# Fitting an antibody Fv to a molybdopterin synthase sulfur carrier subunit

This site asks a binder to cover exposed hydrophobic side chains while accommodating acidic and basic groups close beside them. Burying the former is generally favorable, but a charge that loses its water needs a partner. The target is the molybdopterin synthase sulfur carrier subunit from an unclassified member of the Flavobacteriaceae.

Target sequence: MEMKLRYFGQLQEATGKKEEVLTEAFETLGNLRNFLVKRYPELNHVNFKIAQDNKIDSDSSSLSGNLIDLLPPFSGG

Starting Fv: VH: EVQLQQFGAELVKPGASVKISCKASGYTFTDHMMDWVKQSHGKSLEWIGDISPRYGFSVYNQKFKGKATLTVDKSSSTAYMELRSLTSEDTAIYYCARDYHATLDHWGQGTSVTVSS VL: DIVMTQSPSSLSVSAGEKVTMSCKSSQSLLDKTINVNLLAWYQQKPGQPPKLLISGGTTRQSGVPDRFTGSGSGTDFTLTISSVQAEDLAVYYCQNYYKTPLTFGAGTKLELK

Here is the predicted structure of the unmutated complex.
Amino acid sequence: MEMKLRYFGQLQEATGKKEEVLTEAFETLGNLRNFLVKRYPELNHVNFKIAQDNKIDSDSSSLSGNLIDLLPPFSGG
Amino acid sequence: EVQLQQFGAELVKPGASVKISCKASGYTFTDHMMDWVKQSHGKSLEWIGDISPRYGFSVYNQKFKGKATLTVDKSSSTAYMELRSLTSEDTAIYYCARDYHATLDHWGQGTSVTVSS
Amino acid sequence: DIVMTQSPSSLSVSAGEKVTMSCKSSQSLLDKTINVNLLAWYQQKPGQPPKLLISGGTTRQSGVPDRFTGSGSGTDFTLTISSVQAEDLAVYYCQNYYKTPLTFGAGTKLELK
């Protein structure tokens, strides 16, 4: 299963990417978070949120789609 | 039809700031990031940064941190770039461009910023 | 930052001729997961903004004529125009979109004799 990740704000700087495709399977958003922090250690310094289906979900949520937005802590907007 | 409308010219004094606009139409404004690109006379294109209209987050090329500030107004589908502390090195054409899978698939006409001595 | 180097800086050709221009990156642009080079080509005609021609190293944008072909992989990329027409007079830029900051080559100017 291909999954597209999009990186917003300082997460683009931390990963060096605007977007990326993963083929790994994850049961939960927490599993995805752990994978990303291992791949990009600079993400460990950011309390980032994971959004799917146009909403921010908890780490216990199942992956529900193939498009995931990675968001820094909101400061506005 | 996707369109990004910019106005053609700004003449500004050194040390001042300028805010240029990019009005989007023909697509859902919040579905795509908006990028900004500088083209100096006789030089290549330089990526300034991007902003997400959906989330309000922006990213800057390190060269432009402190120089450029990106904002959006979702209600008018308009992106803005403010350039501060202008010098002659900021004289250039500035484009907005729509992000599509990290490429820039539609571009505005550009705004020419001239910093007078 | 990924440095993009284009050559030659300019070309002067007759209508109907085949042209080839080079773009080299300081690092590989190949996304091994999807087997796609994250390299774009843009055309900029005088007095106009750039226009996206090719993404993924080889994929023509909608409305781009078949005479434009992108090829190459890794660090070495080529844009070929099989039979140059008058409306192809422009500067052509390659662009890295593998890593931020996005970076452009200095351009290859195509002129008609």
């Amino acid at each position: 299963m291909e999954m597209k990740l999009r990186y917003f704000g300082q997460l683009q700087e931390a990963t060096g990417k605007k977007e990326e495709v993963l083929t790994e399977a994850f049961e939960t958003l927490g599993n995805l978070r752990n994978f990303l922090v291992k791949r990009y250690p600079e993400l460990n310094h950011v309390n980032f949120k994971i959004a799917q289906d146009n909403k921010i979900d908890s780490d216990s949520s199942s992956l529900s789609g193939n498009l995931i937005d990675l968001l820094p802590p909101f400061s506005g907007g | 039809e996707v369109q990004l409308q910019q106005f053609g010219a700004e003449l500004v004094k050194p040390g001042a700031s300028v805010k240029i606009s990019c009005k989007a139409s023909g697509y859902t404004f919040t579905d795509h990031m908006m990028d900004w690109v500088k083209q100096s006379h006789g030089k290549s294109l330089e990526w300034i940064g991007d902003i997400s209209p959906r989330y309000g987050f922006s990213v800057y090329n390190q060269k432009f941190k402190g120089k450029a500030t990106l904002t959006v107004d979702k209600s008018s589908s308009t992106a803005y770039m403010e350039l501060r502390s202008l010098t002659s090195e900021d004289t250039a054409i500035y484009y907005c461009a729509r992000d599509y899978h990290a490429t820039l698939d539609h571009w505005g006409q550009g705004t020419s910023v001239t910093v007078s001595s | 930052d990924i440095v993009m180097t284009q050559s030659p800086s300019s070309l002067s050709v007759s209508a109907g001729e085949k042209v080839t221009m080079s773009c080299k990156s300081s690092q590989s642009l190949l996304d091994k997961t999807i087997n796609v080079n994250l390299l774009a080509w843009y055309q900029q005609k005088p007095g106009q903004p750039p226009k996206l021609l090719i993404s993924g190293g080889t994929t023509r944008q909608s409305g781009v004529p078949d005479r434009f072909t992108g090829s190459g992989s890794g660090t070495d990329f080529t844009l070929t125009i099989s039979s140059v027409q008058a409306e192809d007079l422009a500067v052509y830029y390659c662009q890295n979109y593998y890593k931020t900051p996005l970076t452009f080559g200095a351009g290859t100017k195509l002129e008609l004799k």

All structures and binding effects here are computed rather than measured, and may be mistaken. Binder residues carry HC (heavy chain) or LC (light chain), while unprefixed residues are the target's. Numbering is sequential along each chain.

Initially, CDR-H2 covers Phe8 and Leu71, and HC Asp35, HC Asp50 and HC Asp99 surround Lys18. Each variant is built from and compared with the template, the best design so far.

## Variant 1

HC Tyr55Trp with HC Val59Thr ranks better, and both mutations enter the template. In CDR-H2, the larger indole keeps tyrosine's contacts with Phe8 and Leu71 and its hydrogen bond to Asp69, while also reaching Ala51 and Asn54. Threonine rests against Gln12 as valine does, adding a hydrogen bond to the Gly9 backbone. Either change could contribute.

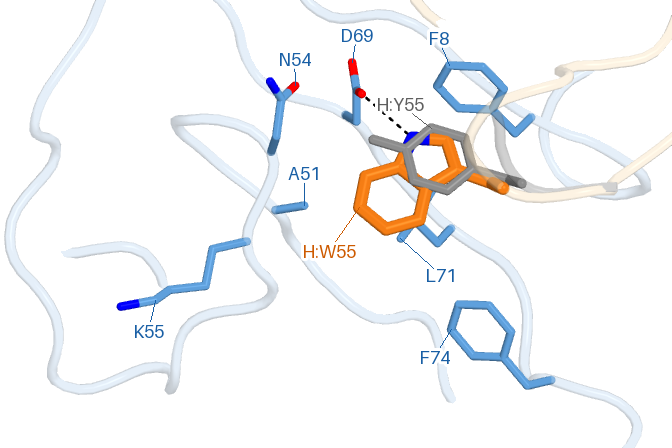
HC Tyr55Trp near Phe8, Ala51, Asn54, Asp69 and Leu71, with the old side chain gray, the new one orange and target residues blue. Dashes in these pictures mark polar contacts in a single prediction; the description keeps to bonds found in a majority of the models.

## Variant 2

HC Thr59Gln ranks far worse. The variant cannot be placed reliably on the target, so its contacts are unknown. Glutamine may be too long for the spot that threonine fills beside Gly9 and Gln12.

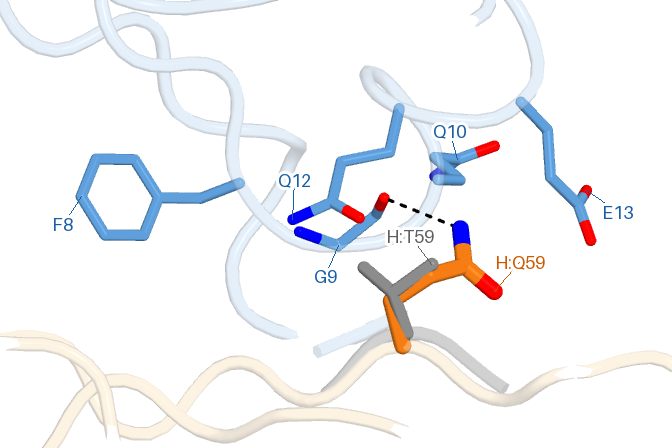
HC Thr59Gln beside Gly9 and Gln12.

## Variant 3

Combining HC Asp50Arg with LC Ile34Leu gives a far worse ranking and no dependable model of the complex. The template's aspartate pairs with Lys18 and hydrogen-bonds to Gln12, while the CDR-L1 isoleucine touches Val21. A positive charge facing Lys18 is the likelier problem, though the mutations are not tested separately.

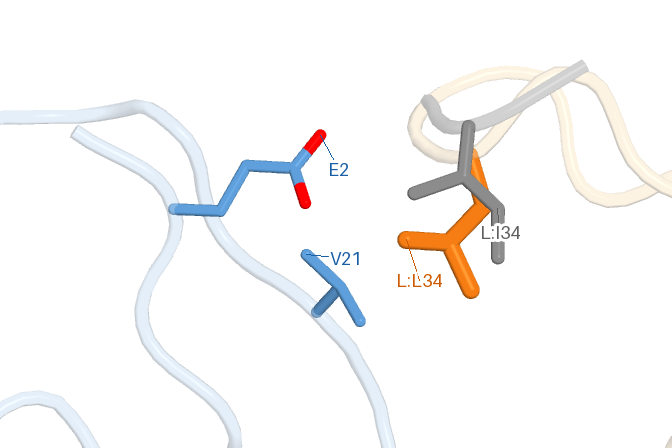
LC Ile34Leu near Glu2 and Val21, overlaid on the template's pose.

## Variant 4

HC His101Val, in CDR-H3, ranks worse. Histidine lies against Lys4 and hydrogen-bonds to it, whereas valine offers only a backbone hydrogen bond to Glu19. Losing the Lys4 contact apparently outweighs a new salt bridge between HC Arg54 and Asp69.

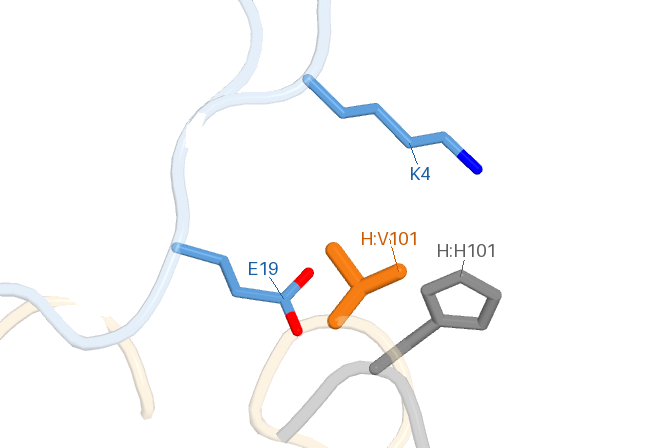
HC His101Val with Lys4 and Glu19.

## Variant 5

At the same position, HC His101Asp ranks better and is carried forward. The hydrogen bond and packing with Lys4 give way to a salt bridge. The carboxylate also sits near Glu19, but pairing with the lysine seems worth that repulsion.

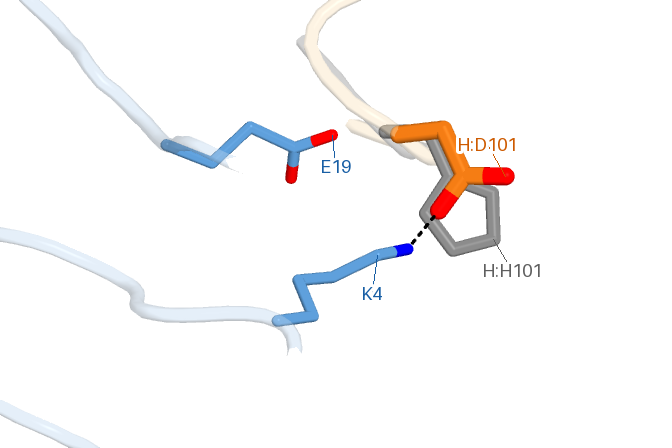
HC His101Asp with Lys4 and Glu19.

## Variant 6

With HC Arg54Thr, the design ranks worse. The CDR-H2 arginine lies against Asn54 and hydrogen-bonds to it, while threonine hardly reaches it. The backbone hydrogen bond between HC Asp31 and Arg6 also disappears. Removing a positive charge near Arg6 and gaining contacts elsewhere apparently cannot compensate.

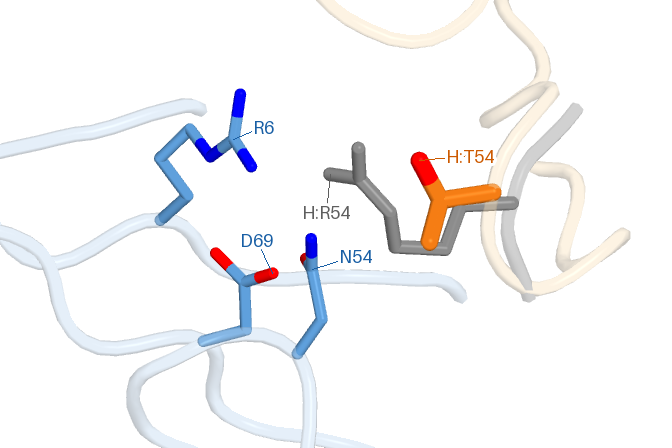
HC Arg54Thr near Arg6, Asn54 and Asp69.

## Variant 7

HC Asp35Tyr ranks far worse. This CDR-H1 position trades its salt bridge to Lys18 for simple packing. HC Asp99 also loses its bridge to that lysine, and HC Asp50 its hydrogen bond to Gln12, suggesting that the bulky ring disrupts a whole polar network.

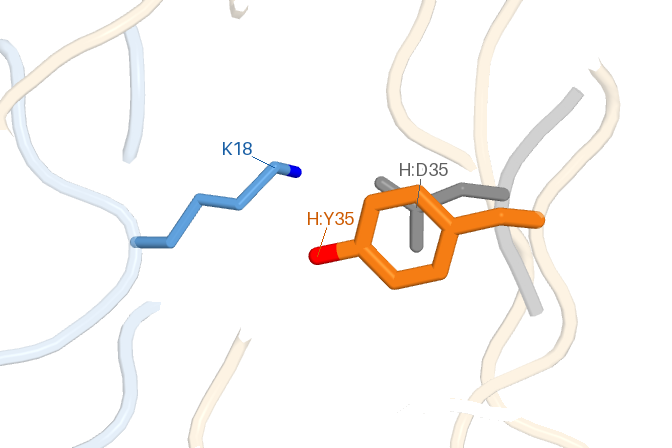
HC Asp35Tyr beside Lys18.

## Variant 8

Together, HC Asp50Asn and HC Phe57Leu rank worse. Asparagine preserves the hydrogen bond to Gln12 but, being neutral, gives up the Lys18 salt bridge. Leucine retains Phe8, Leu71 and Pro72 but loses Phe74. Either CDR-H2 loss could explain the decline.

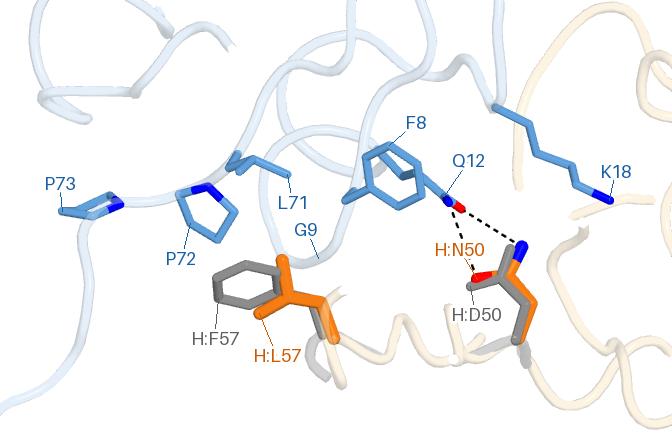
HC Asp50Asn and HC Phe57Leu with Phe8, Gln12, Lys18, Leu71 and Pro72.

## Variant 9

LC Thr100Ile ranks better and joins the template. This CDR-L3 residue keeps its backbone-to-backbone hydrogen bond with Gly16, while its packing shifts from Gly16 and Lys17 to Gln12, Glu13 and Gly16. The larger hydrophobic side chain probably suits the target's helix because even polar residues offer methylene groups to lean on.

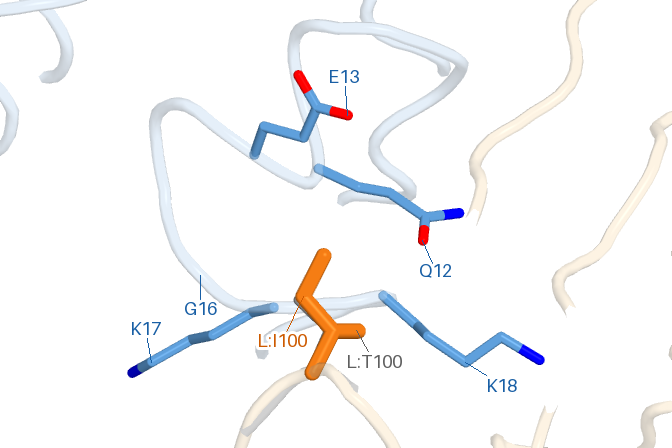
LC Thr100Ile near Gln12, Glu13, Gly16 and Lys17.

## Variant 10

The charge reversal HC Arg54Asp ranks worse. An acid might seem suited to nearby Arg6, but no salt bridge forms. Aspartate only grazes Asn54, losing arginine's hydrogen bond, and HC Trp55 no longer packs against Asp69. As with threonine, reach appears to matter more than charge.

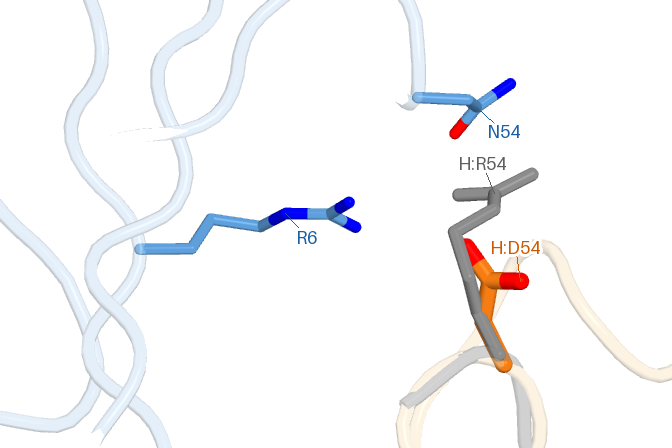
HC Arg54Asp near Arg6 and Asn54.

## Variant 11

HC Asp101Leu plus LC Ile100Val ranks far worse. Leucine forfeits the Lys4 salt bridge and makes little contact in return. Valine keeps the Gly16 backbone bond but exchanges contact with Glu13 for Lys18. The lost charge pair is a plausible main cause, although this comparison cannot isolate it.

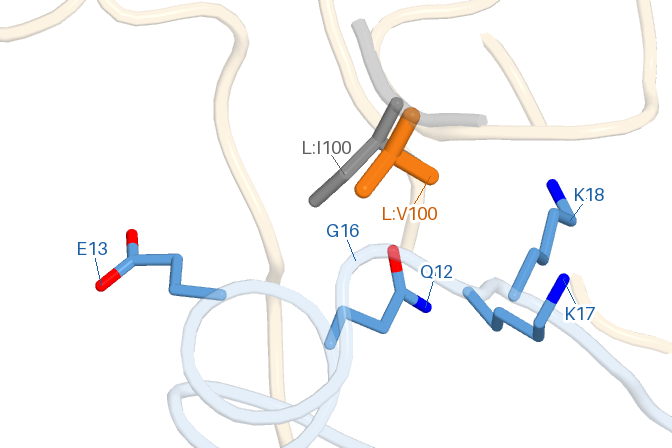
LC Ile100Val near Gln12, Glu13, Gly16 and Lys18.

## Variant 12

The variant carrying HC Phe57Leu and LC Leu102Lys ranks far worse, and its placement on the target is uncertain. In the template, LC Leu102 lies against Lys18, so a lysine there could repel it. Removing the aromatic ring that reaches Phe74 may add to the cost.

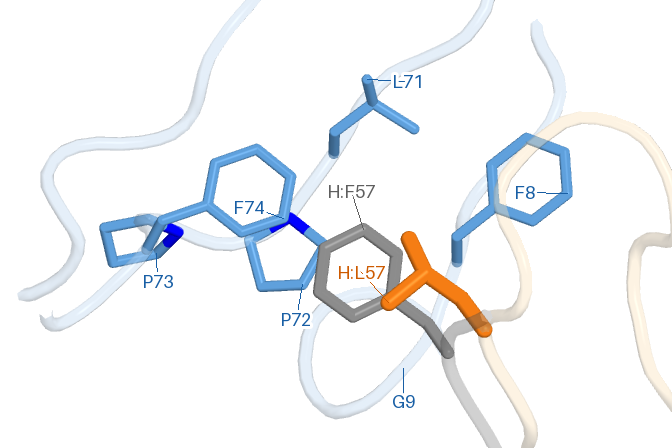
HC Phe57Leu with Phe8, Leu71, Pro72 and Phe74.

## Variant 13

HC Trp55Ser ranks far worse. The indole spans Phe8, Ala51, Asn54, Asp69 and Leu71 and hydrogen-bonds to Asp69. Serine keeps none of this, merely brushing Gly76 and Gly77, and HC Arg54 loses its packing against Asn54. A small hydroxyl side chain apparently cannot replace that broad surface.

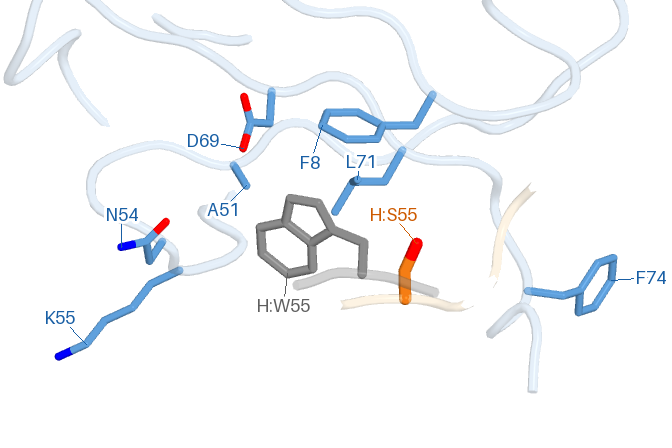
HC Trp55Ser with Phe8, Ala51, Asn54, Asp69 and Leu71.

## Variant 14

The reversion HC Thr59Val ranks about the same, and the template keeps threonine. Valine loses the hydrogen bond to the Gly9 backbone but still fits against Gly9 and Gln12. Shape seems more important than the hydroxyl, which suggests that tryptophan supplies most of the gain in variant 1.

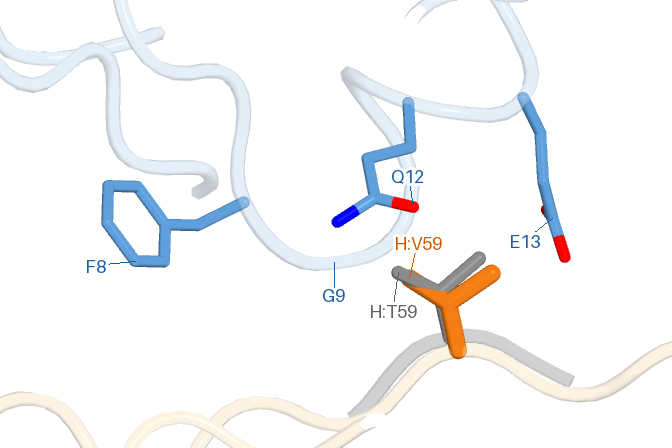
HC Thr59Val beside Gly9 and Gln12.

## Variant 15

Pairing HC Asp35Trp with HC Trp55Val ranks far worse, leaving no trustworthy bound structure. One mutation puts bulk in place of a Lys18 salt bridge, and the other removes the indole over Phe8 and Leu71. Variants 7 and 13 suggest that both could hurt.

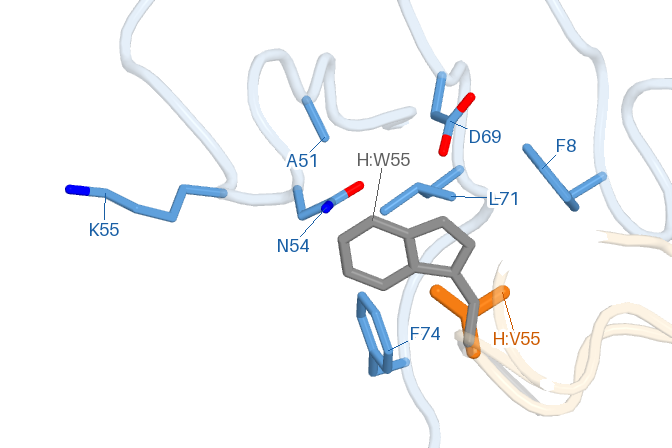
HC Trp55Val near Phe8, Asp69 and Leu71, overlaid on the template's pose.

## Variant 16

HC Phe57Leu with HC Thr59Ile ranks far worse. Leucine holds Phe8 and Pro72 but here loses both Leu71 and Phe74. Isoleucine touches Gln12 and Glu13, without threonine's bond to Gly9. Since valine does without that bond, the likelier causes are reduced hydrophobic coverage, extra bulk at HC position 59, or both.

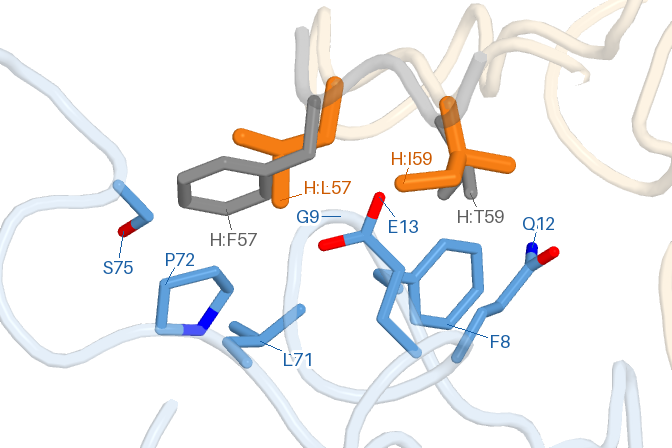
HC Phe57Leu and HC Thr59Ile near Phe8, Gly9, Gln12, Glu13 and Pro72.

## Variant 17

With HC Ser52Trp, the ranking is far worse. Serine touches only Phe8, while tryptophan also reaches Arg6 and Asp69. However, HC Trp55 loses its Ala51 contact and its hydrogen bond to Asp69, so the new ring probably crowds a well-placed CDR-H2 neighbor.

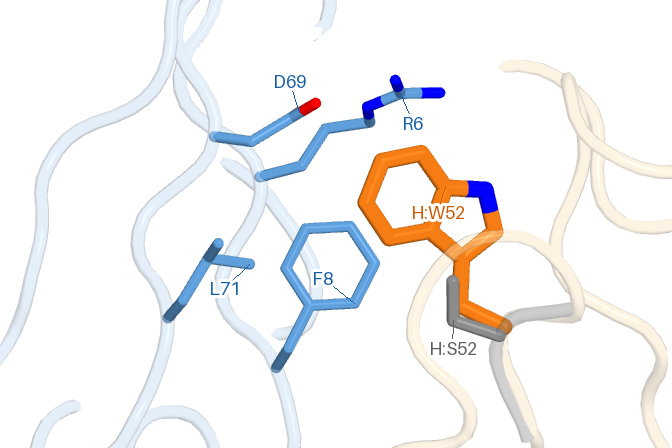
HC Ser52Trp with Arg6, Phe8, Asp69 and Leu71.

## Variant 18

HC Met33Phe leaves the ranking essentially unchanged and is not adopted. The CDR-H1 ring keeps methionine's contact with Phe8 and adds Arg6 and Lys18, while backbone hydrogen bonds to Lys17 and Glu19 appear elsewhere. The contacts do not explain why these additions bring no gain.

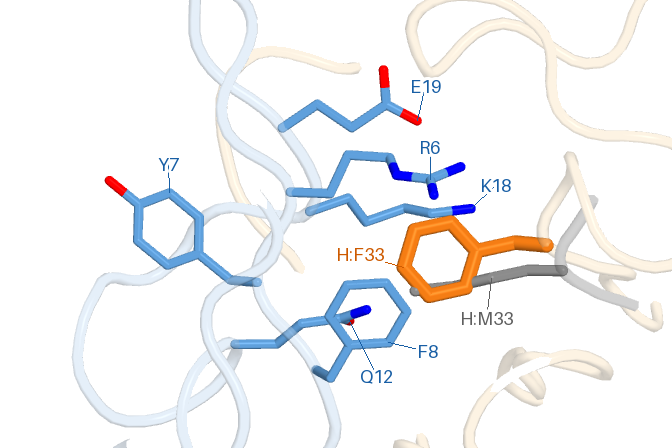
HC Met33Phe near Arg6, Phe8 and Lys18.

## The final design and what the target favors

The best design is variant 9, which carries HC Tyr55Trp, HC Val59Thr, HC His101Asp and LC Thr100Ile. It ranks far better than the starting Fv, and its interface is predicted with confidence.

Final Fv: VH: EVQLQQFGAELVKPGASVKISCKASGYTFTDHMMDWVKQSHGKSLEWIGDISPRWGFSTYNQKFKGKATLTVDKSSSTAYMELRSLTSEDTAIYYCARDYDATLDHWGQGTSVTVSS VL: DIVMTQSPSSLSVSAGEKVTMSCKSSQSLLDKTINVNLLAWYQQKPGQPPKLLISGGTTRQSGVPDRFTGSGSGTDFTLTISSVQAEDLAVYYCQNYYKIPLTFGAGTKLELK

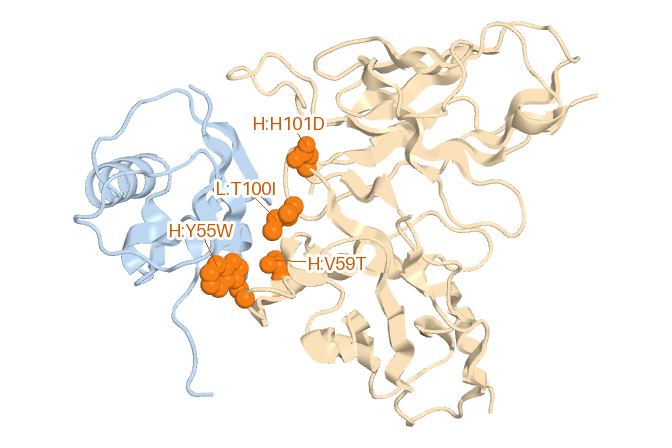
The final complex, with the target pale blue, the binder pale orange and side chains that differ from the start as orange spheres.

The predictions favor aromatic cover over Phe8 and Leu71, with HC Trp55 also bonding to Asp69 and, on evidence from paired mutations only, HC Phe57 extending to Phe74. They favor acids facing the lysines: HC Asp35, HC Asp50 and the unvaried HC Asp99 around Lys18, and HC Asp101 at Lys4. Around these, the preferred side chains are a long arginine at HC 54 to reach Asn54, a compact threonine or valine at HC 59, and isoleucine at LC 100 against the helix.

The models argue against shrinking the CDR-H2 aromatics, adding bulk at HC 35, HC 52 or HC 59 and, less directly, placing positive charge near Lys18. Extra contacts alone do not promise better predicted binding, especially when they displace existing ones.